# Reading a minibinder interface on a MIR domain

The starting design is a helical minibinder of 63 residues. Its second and third helices rest against a loop-rich surface of the target, a MIR domain-containing protein from Mortierella.

Target sequence: MPFPVFNHTNNDNLVHIGSKICLRHLGTGNYVRSTQRNYEGGSGQQIVMAVSNQAEHEDWWQVIAPSDQDIPHGNRVPYGSRIRLYHMATSKWLHSHQVKSPSSGQNEVSAFGNENTSDNNDIWIVEKDDGSSRDWDANDKFLLRHVGTGAYLHSHDTQFENDKEVTTFSGDRNDSDNLFGTRFG

Starting design: VKLRDQFSPEQKANLEAYKEALRAQGIDVDSEGKDAQLAQFVQARGGKPPSPELLEIAVRILQ

This is the structural model for those sequences.
Amino acid sequence: MPFPVFNHTNNDNLVHIGSKICLRHLGTGNYVRSTQRNYEGGSGQQIVMAVSNQAEHEDWWQVIAPSDQDIPHGNRVPYGSRIRLYHMATSKWLHSHQVKSPSSGQNEVSAFGNENTSDNNDIWIVEKDDGSSRDWDANDKFLLRHVGTGAYLHSHDTQFENDKEVTTFSGDRNDSDNLFGTRFG
Amino acid sequence: VKLRDQFSPEQKANLEAYKEALRAQGIDVDSEGKDAQLAQFVQARGGKPPSPELLEIAVRILQ
Repeated sequence: MPFPVFNHTNNDNLVHIGSKICLRHLGTGNYVRSTQRNYEGGSGQQIVMAVSNQAEHEDWWQVIAPSDQDIPHGNRVPYGSRIRLYHMATSKWLHSHQVKSPSSGQNEVSAFGNENTSDNNDIWIVEKDDGSSRDWDANDKFLLRHVGTGAYLHSHDTQFENDKEVTTFSGDRNDSDNLFGTRFG
Repeated sequence: VKLRDQFSPEQKANLEAYKEALRAQGIDVDSEGKDAQLAQFVQARGGKPPSPELLEIAVRILQ
């Protein structure tokens, strides 16, 4: 376990560095998942997709600070903060880059790296839906802005196989398919 | 064991050809994360030699 899981107390709905969370796409109700399968085209990196049912192991992401920031484990995460999302089942970072999906033309989202190998394309900024500044709360709607591309984590009805595609989207920030929710694991 | 250590001699030469072409464009191909990303892309494409089309995709991965 490279990063200790933050243990939430009763009535603590705030996200902390170390929190185990899911990422639920609000427009579809689907969960962001990764498995050990890789894209056959594009980058060849590990597939990230949105699926209709939460699984025990493949839907959990751990909130981790960027490696160049000295932020203590267990700190609250204000909206506007830079984070990484560690896929706990496969030990890889949620990642995006400028490779285009053949299905939608939007930016590919993958999982890549390990606990010791990370780059700027693993870094996301968490933002509240209405733009307000407070600590990230599991009851809120939020966006994830990818630092490397400036685009937002996104999902839509465009399929990847039998599940929904996950991308970063360079269009309107207010697109409802940029909205996510979470809960603790 | 790094992915490129599993390449054939021909595939290693092709990976180096990618690196040479990308370095000529000023792209970092040598840091550990970039090396690993490029190697994984080259493997996904069958270990084949670079082409202009494939180099363009590699640029998009590494930026």

The structures are computed, and so is every verdict on whether binding rises, falls or holds; nothing is measured.

On helix 2, the binder's K34 and Q37 pair with target D119, while A36, Q37 and Q40 lie against target F112. Binder Q40, F41 and R45 meet the target's G42–G44 loop. On helix 3, R60 and I61 cover target V99. Each mutant is built on the baseline, the best design so far, and every swap is in the binder.

## Helix 3 and target V99

Incorporating I61V is predicted to leave affinity about unchanged. Valine is one carbon smaller but still touches target S43 and V99, while binder Q37 loses a hydrogen bond to target Q45. The baseline keeps isoleucine.

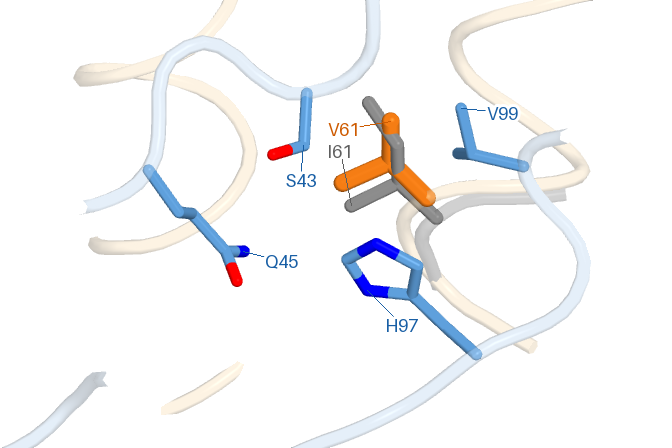
I61V near target S43, Q45, H97 and V99, with the old side chain gray, the new one orange and target residues blue. The close-ups each come from a single predicted structure, whose polar contacts are dashed; the text follows the consensus of the predictions, so the two can differ.

The R60A mutant and the baseline are expected to bind about equally. Alanine removes a positive charge near target K100, yet retains the packing on target Q98 and V99 and the main-chain hydrogen bond to Q98. The long side chain seems dispensable here, but without a gain the swap is dropped.

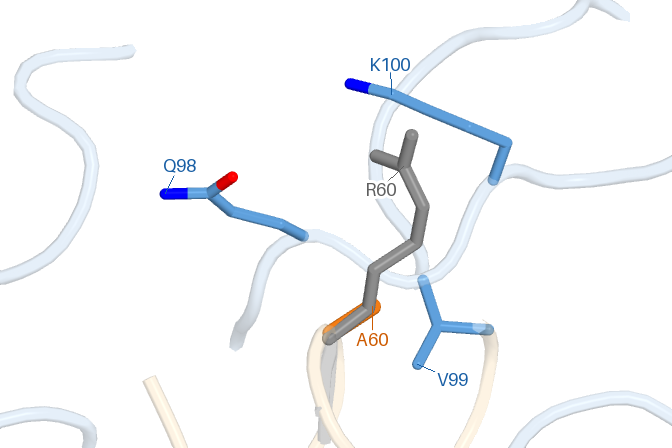
R60A beside target Q98, V99 and K100.

## Helix 2, between target F112 and the glycine-rich loop

Following A36Q and R45H, the modelled complex is more stable. Glutamine stays against target F112. Histidine preserves arginine's hydrogen bond to the target G42 backbone and adds packing on G41, plausibly because a flat ring sits well on a residue with no side chain.

Binder F41 also gains a main-chain bond to target S43, and I57 reaches target V99, although Q37 releases target Q45. Neither swap can be credited alone, and both enter the baseline.

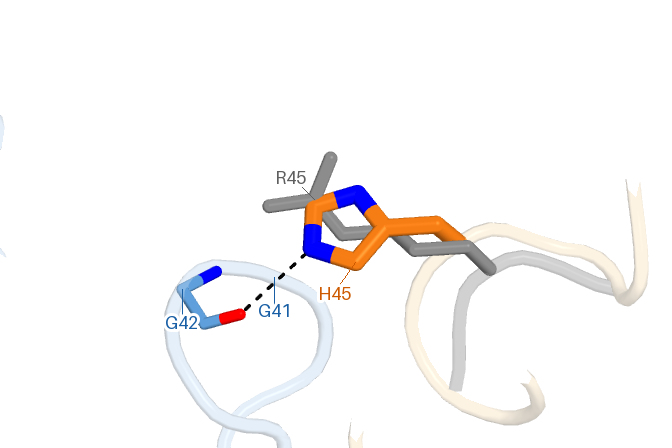
R45H beside target G41 and G42.

Incorporating Q37Y and R60M is predicted to reduce affinity sharply. The mutant has no reliable docked arrangement. In the baseline, Q37 touches target F112 and bonds to D119, and a bulky tyrosine may not fit that role. The tolerance of R60A makes position 37 the likelier cause, though methionine at 60 is not cleared.

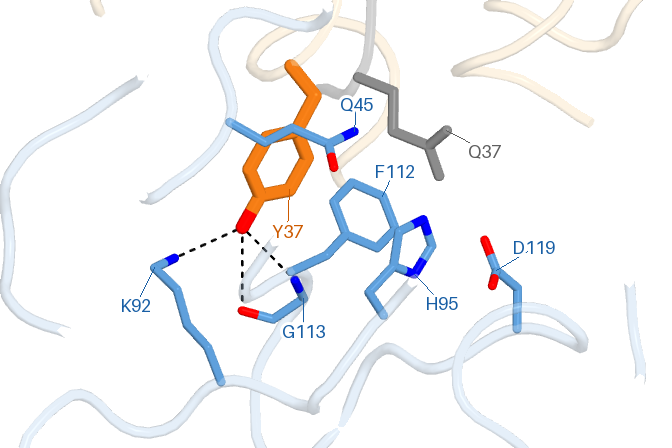
Q37Y with target Q45, H95, F112 and D119.

With Q40M and F41W, the mutant is expected to bind far more weakly than the baseline. Methionine touches target G44, Q45 and F112 but cannot make glutamine's hydrogen bond to the G44 backbone. Tryptophan keeps the main-chain bond to target S43 while losing the packing there. Binder H45 and I57 also slip off target G41 and V99, so the added hydrophobic bulk seems to disturb the wider fit.

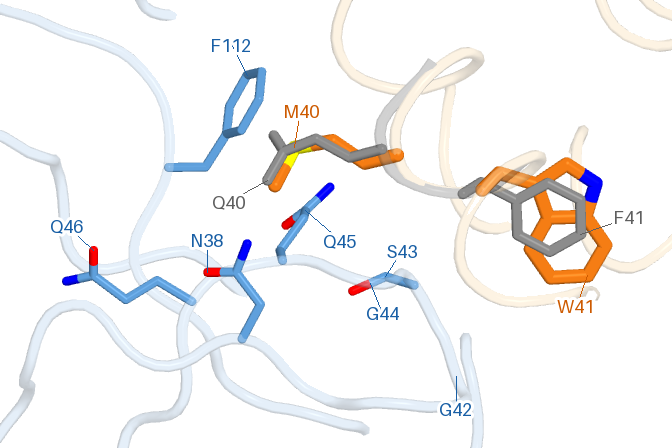
Q40M and F41W with target S43, G44, Q45 and F112.

Following A44K and R60K, the complex is predicted to be much less stable, and the binder cannot be placed with confidence. A44 only grazes target Y39, E40, G41 and G44. Lysine might seem a good partner for E40, but may lack room so near the loop. The simultaneous swap at 60, against target Q98 and V99, leaves the cause uncertain.

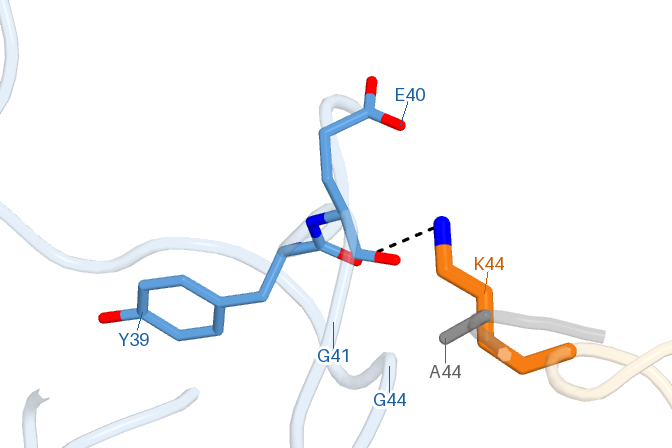
A44K beside target Y39, E40, G41 and G44.

Incorporating Q36R alone causes a large drop in predicted affinity, with no dependable binding geometry. Alanine and glutamine both rest on target F112. Arginine can stack on aromatic rings, but its length or charge apparently does not suit this spot.

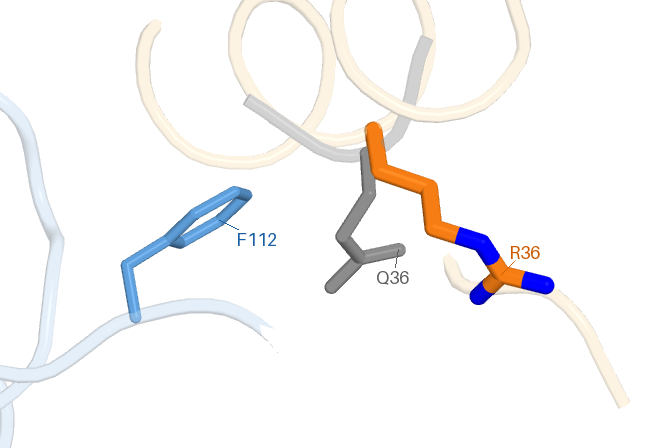
Q36R beside target F112.

The A44P mutant is expected to bind far more weakly than the baseline. Alanine's light contact with the target's Y39–G44 loop gives way to an uncertain placement. Proline lacks the amide hydrogen needed within a helix, so it probably distorts helix 2.

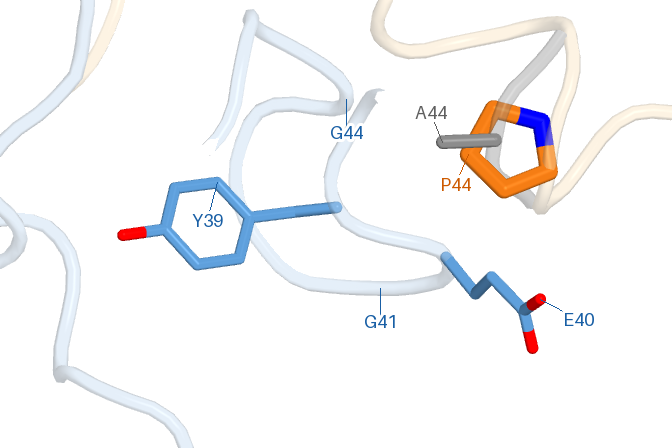
A44P beside target Y39, E40, G41 and G44.

Following Q40W, the modelled complex is much less stable, again without a trustworthy docking. Glutamine bonds to the target G44 backbone and packs on Q45, and a rigid indole probably cannot reproduce that fit. None of the swaps tried since A36Q and R45H is kept.

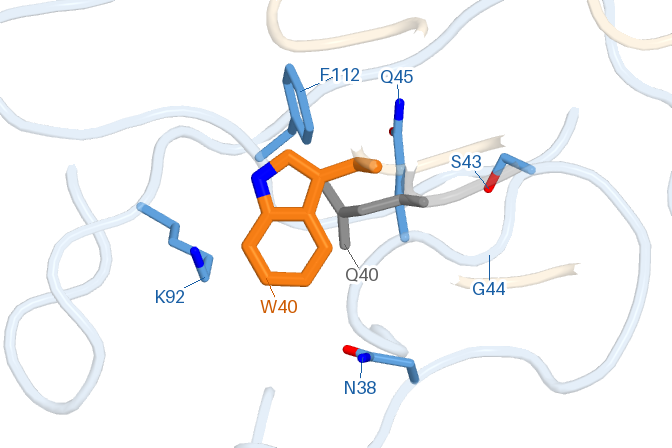
Q40W with target S43, G44, Q45 and F112.

## The rim of the interface

Incorporating A39E and I57T is predicted to boost affinity, and the pair joins the baseline. Position 39 has no consistent target contact before or after. Threonine, smaller and more polar than isoleucine, still lies against target V99. The contacts do not explain the gain or show which swap supplies it.

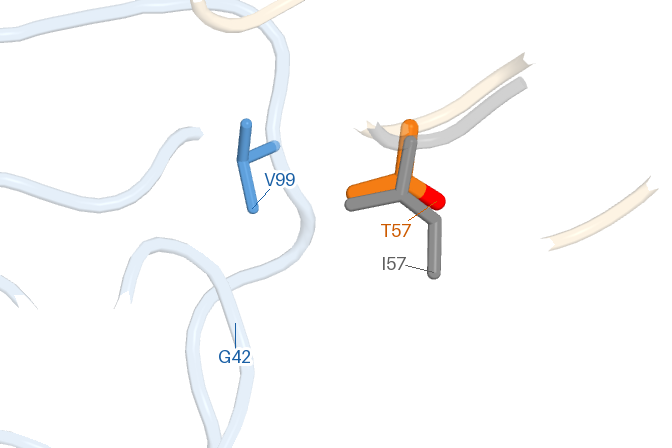
I57T near target G42 and V99.

The G33M mutant and the baseline are expected to bind about equally. Glycine only brushes target F112 and T117, whereas methionine packs on both and on D119. Binder A44 gains contact with target E40, and R60 bonds to the target Q98 backbone. However, K34 and Q37 lose their links to target D119, and Q40 its bond to target G44. Gains and losses appear to cancel, and glycine stays.

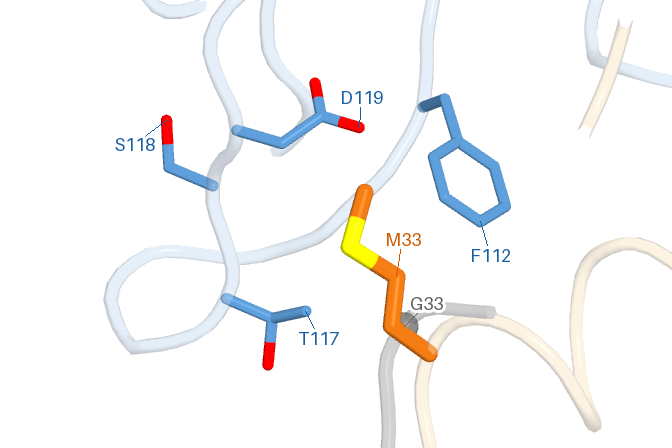
G33M with target F112, T117 and D119.

Following I61V on the present baseline, the complex is predicted to be more stable, and the swap is kept. Valine again touches target S43 and V99, but now binder R60 gains packing on V99 and Q63 forms a backbone hydrogen bond with target N121. The smaller side chain may let this end settle closer. Since the same swap made little difference earlier, its value seems to depend on the surrounding sequence.

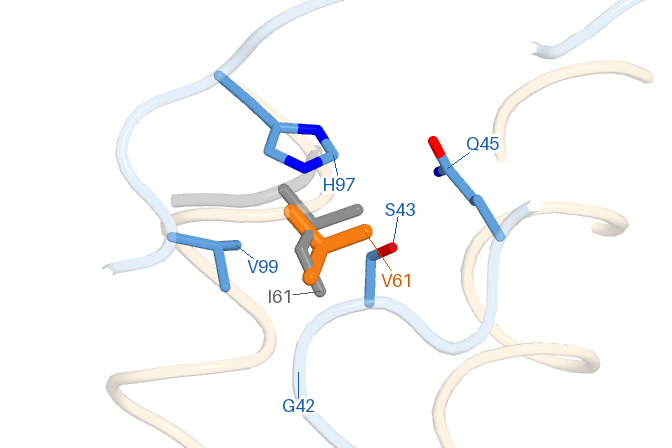
I61V with target G42, S43, H97 and V99.

## The target D119 patch and the S43 loop

Incorporating G33E and F41I greatly reduces predicted affinity. Glutamate touches target T117 but brings a negative charge near D119. Isoleucine packs on target S43 without the former main-chain bond. The binder shifts, and its K34 and Q37 lose hold of D119. Repulsion is plausible, but the swaps are not separated, and G33M shed those same links at little net cost.

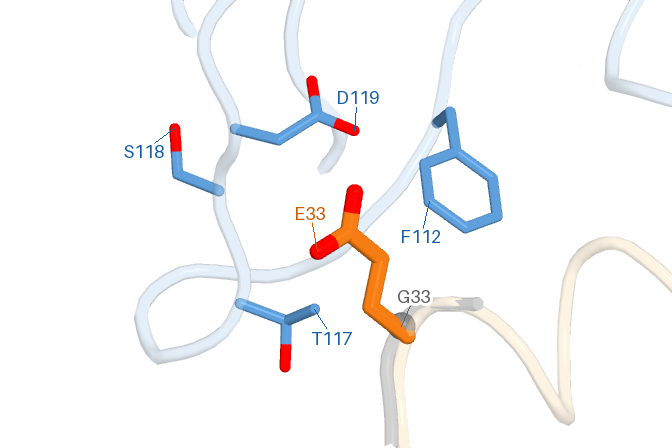
G33E beside target F112, T117 and D119.

With G33S and F41W, the mutant is expected to bind far more weakly than the baseline. Serine packs on target D119 and hydrogen-bonds to it. Tryptophan touches target S43 but trades the main-chain bond there for a bond to the G42 backbone. Binder Q37, Q40 and R60 gain contacts with target H95, G44 and Q98, respectively, while Q36 leaves target F112 and H45 leaves G41.

New hydrogen bonds do not guarantee improvement. Both F41W mutants lose the H45 packing, which casts suspicion on tryptophan without isolating it.

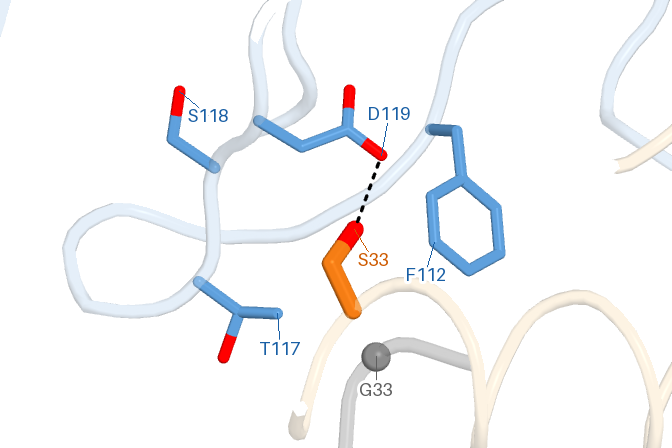
G33S beside target F112, T117 and D119.

## The binder's C-terminus and its partner swaps

Following Q40A and Q63H, the complex is predicted to be much less stable, with no reliable placement. Alanine cannot supply Q40's side-chain bond to target G44. Q63 meets target N121 through a backbone bond, which histidine could in principle retain. Position 40 is therefore the stronger suspect, in line with its other replacements.

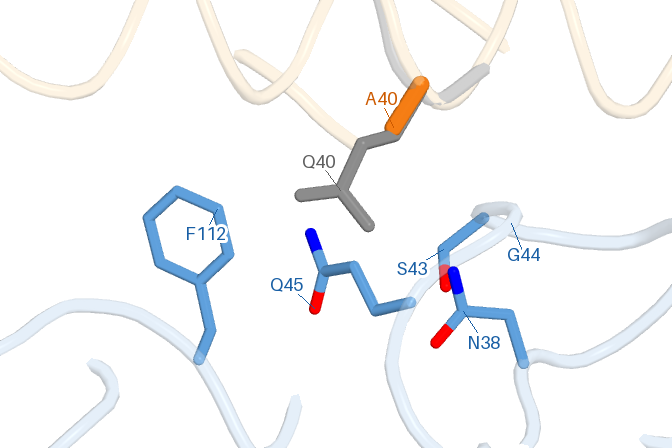
Q40A, laid onto the earlier design's pose, with target S43, G44, Q45 and F112.

Incorporating E32D and Q63S is expected to leave affinity about the same. Position 32 skims target T117 with either acid. Serine loses the bond to target N121, and binder A44 gains packing on target E40. The N121 bond thus looks optional, and the baseline stands.

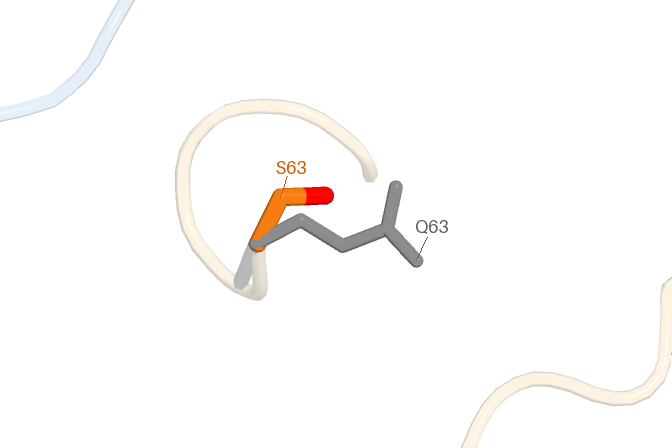
Q63S, with no target residue close enough to be drawn.

## What the target asks of a binder

The best design carries A36Q, A39E, R45H, I57T and I61V. It is predicted to bind far better than the start, with a confidently modelled interface.

Final design: VKLRDQFSPEQKANLEAYKEALRAQGIDVDSEGKDQQLEQFVQAHGGKPPSPELLETAVRVLQ

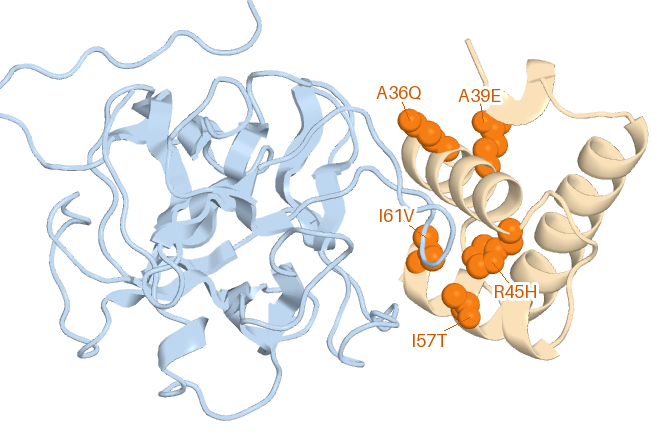
The final complex, with the target pale blue, the binder pale orange and side chains that differ from the start as orange spheres.

Along the target's glycine-rich loop, the predictions favor a binder that engages the backbone: glutamine at 40 bonding to G44, phenylalanine at 41 beside S43, and histidine at 45 against G41 and G42, with a small alanine at 44. At target F112 and D119, they favor neutral glutamines at binder positions 36 and 37, with K34 supplying a salt bridge. Around target V99, compact side chains suit the binder, with valine at 61 and threonine at 57, the latter tested only alongside A39E. Positions 32, 60 and 63 tolerate some change.

The predictions argue most directly against arginine at 36, tryptophan at 40 and proline at 44. Paired swaps also caution against tyrosine at 37, lysine at 44, an acid at 33 near target D119, and other replacements of Q40 or F41.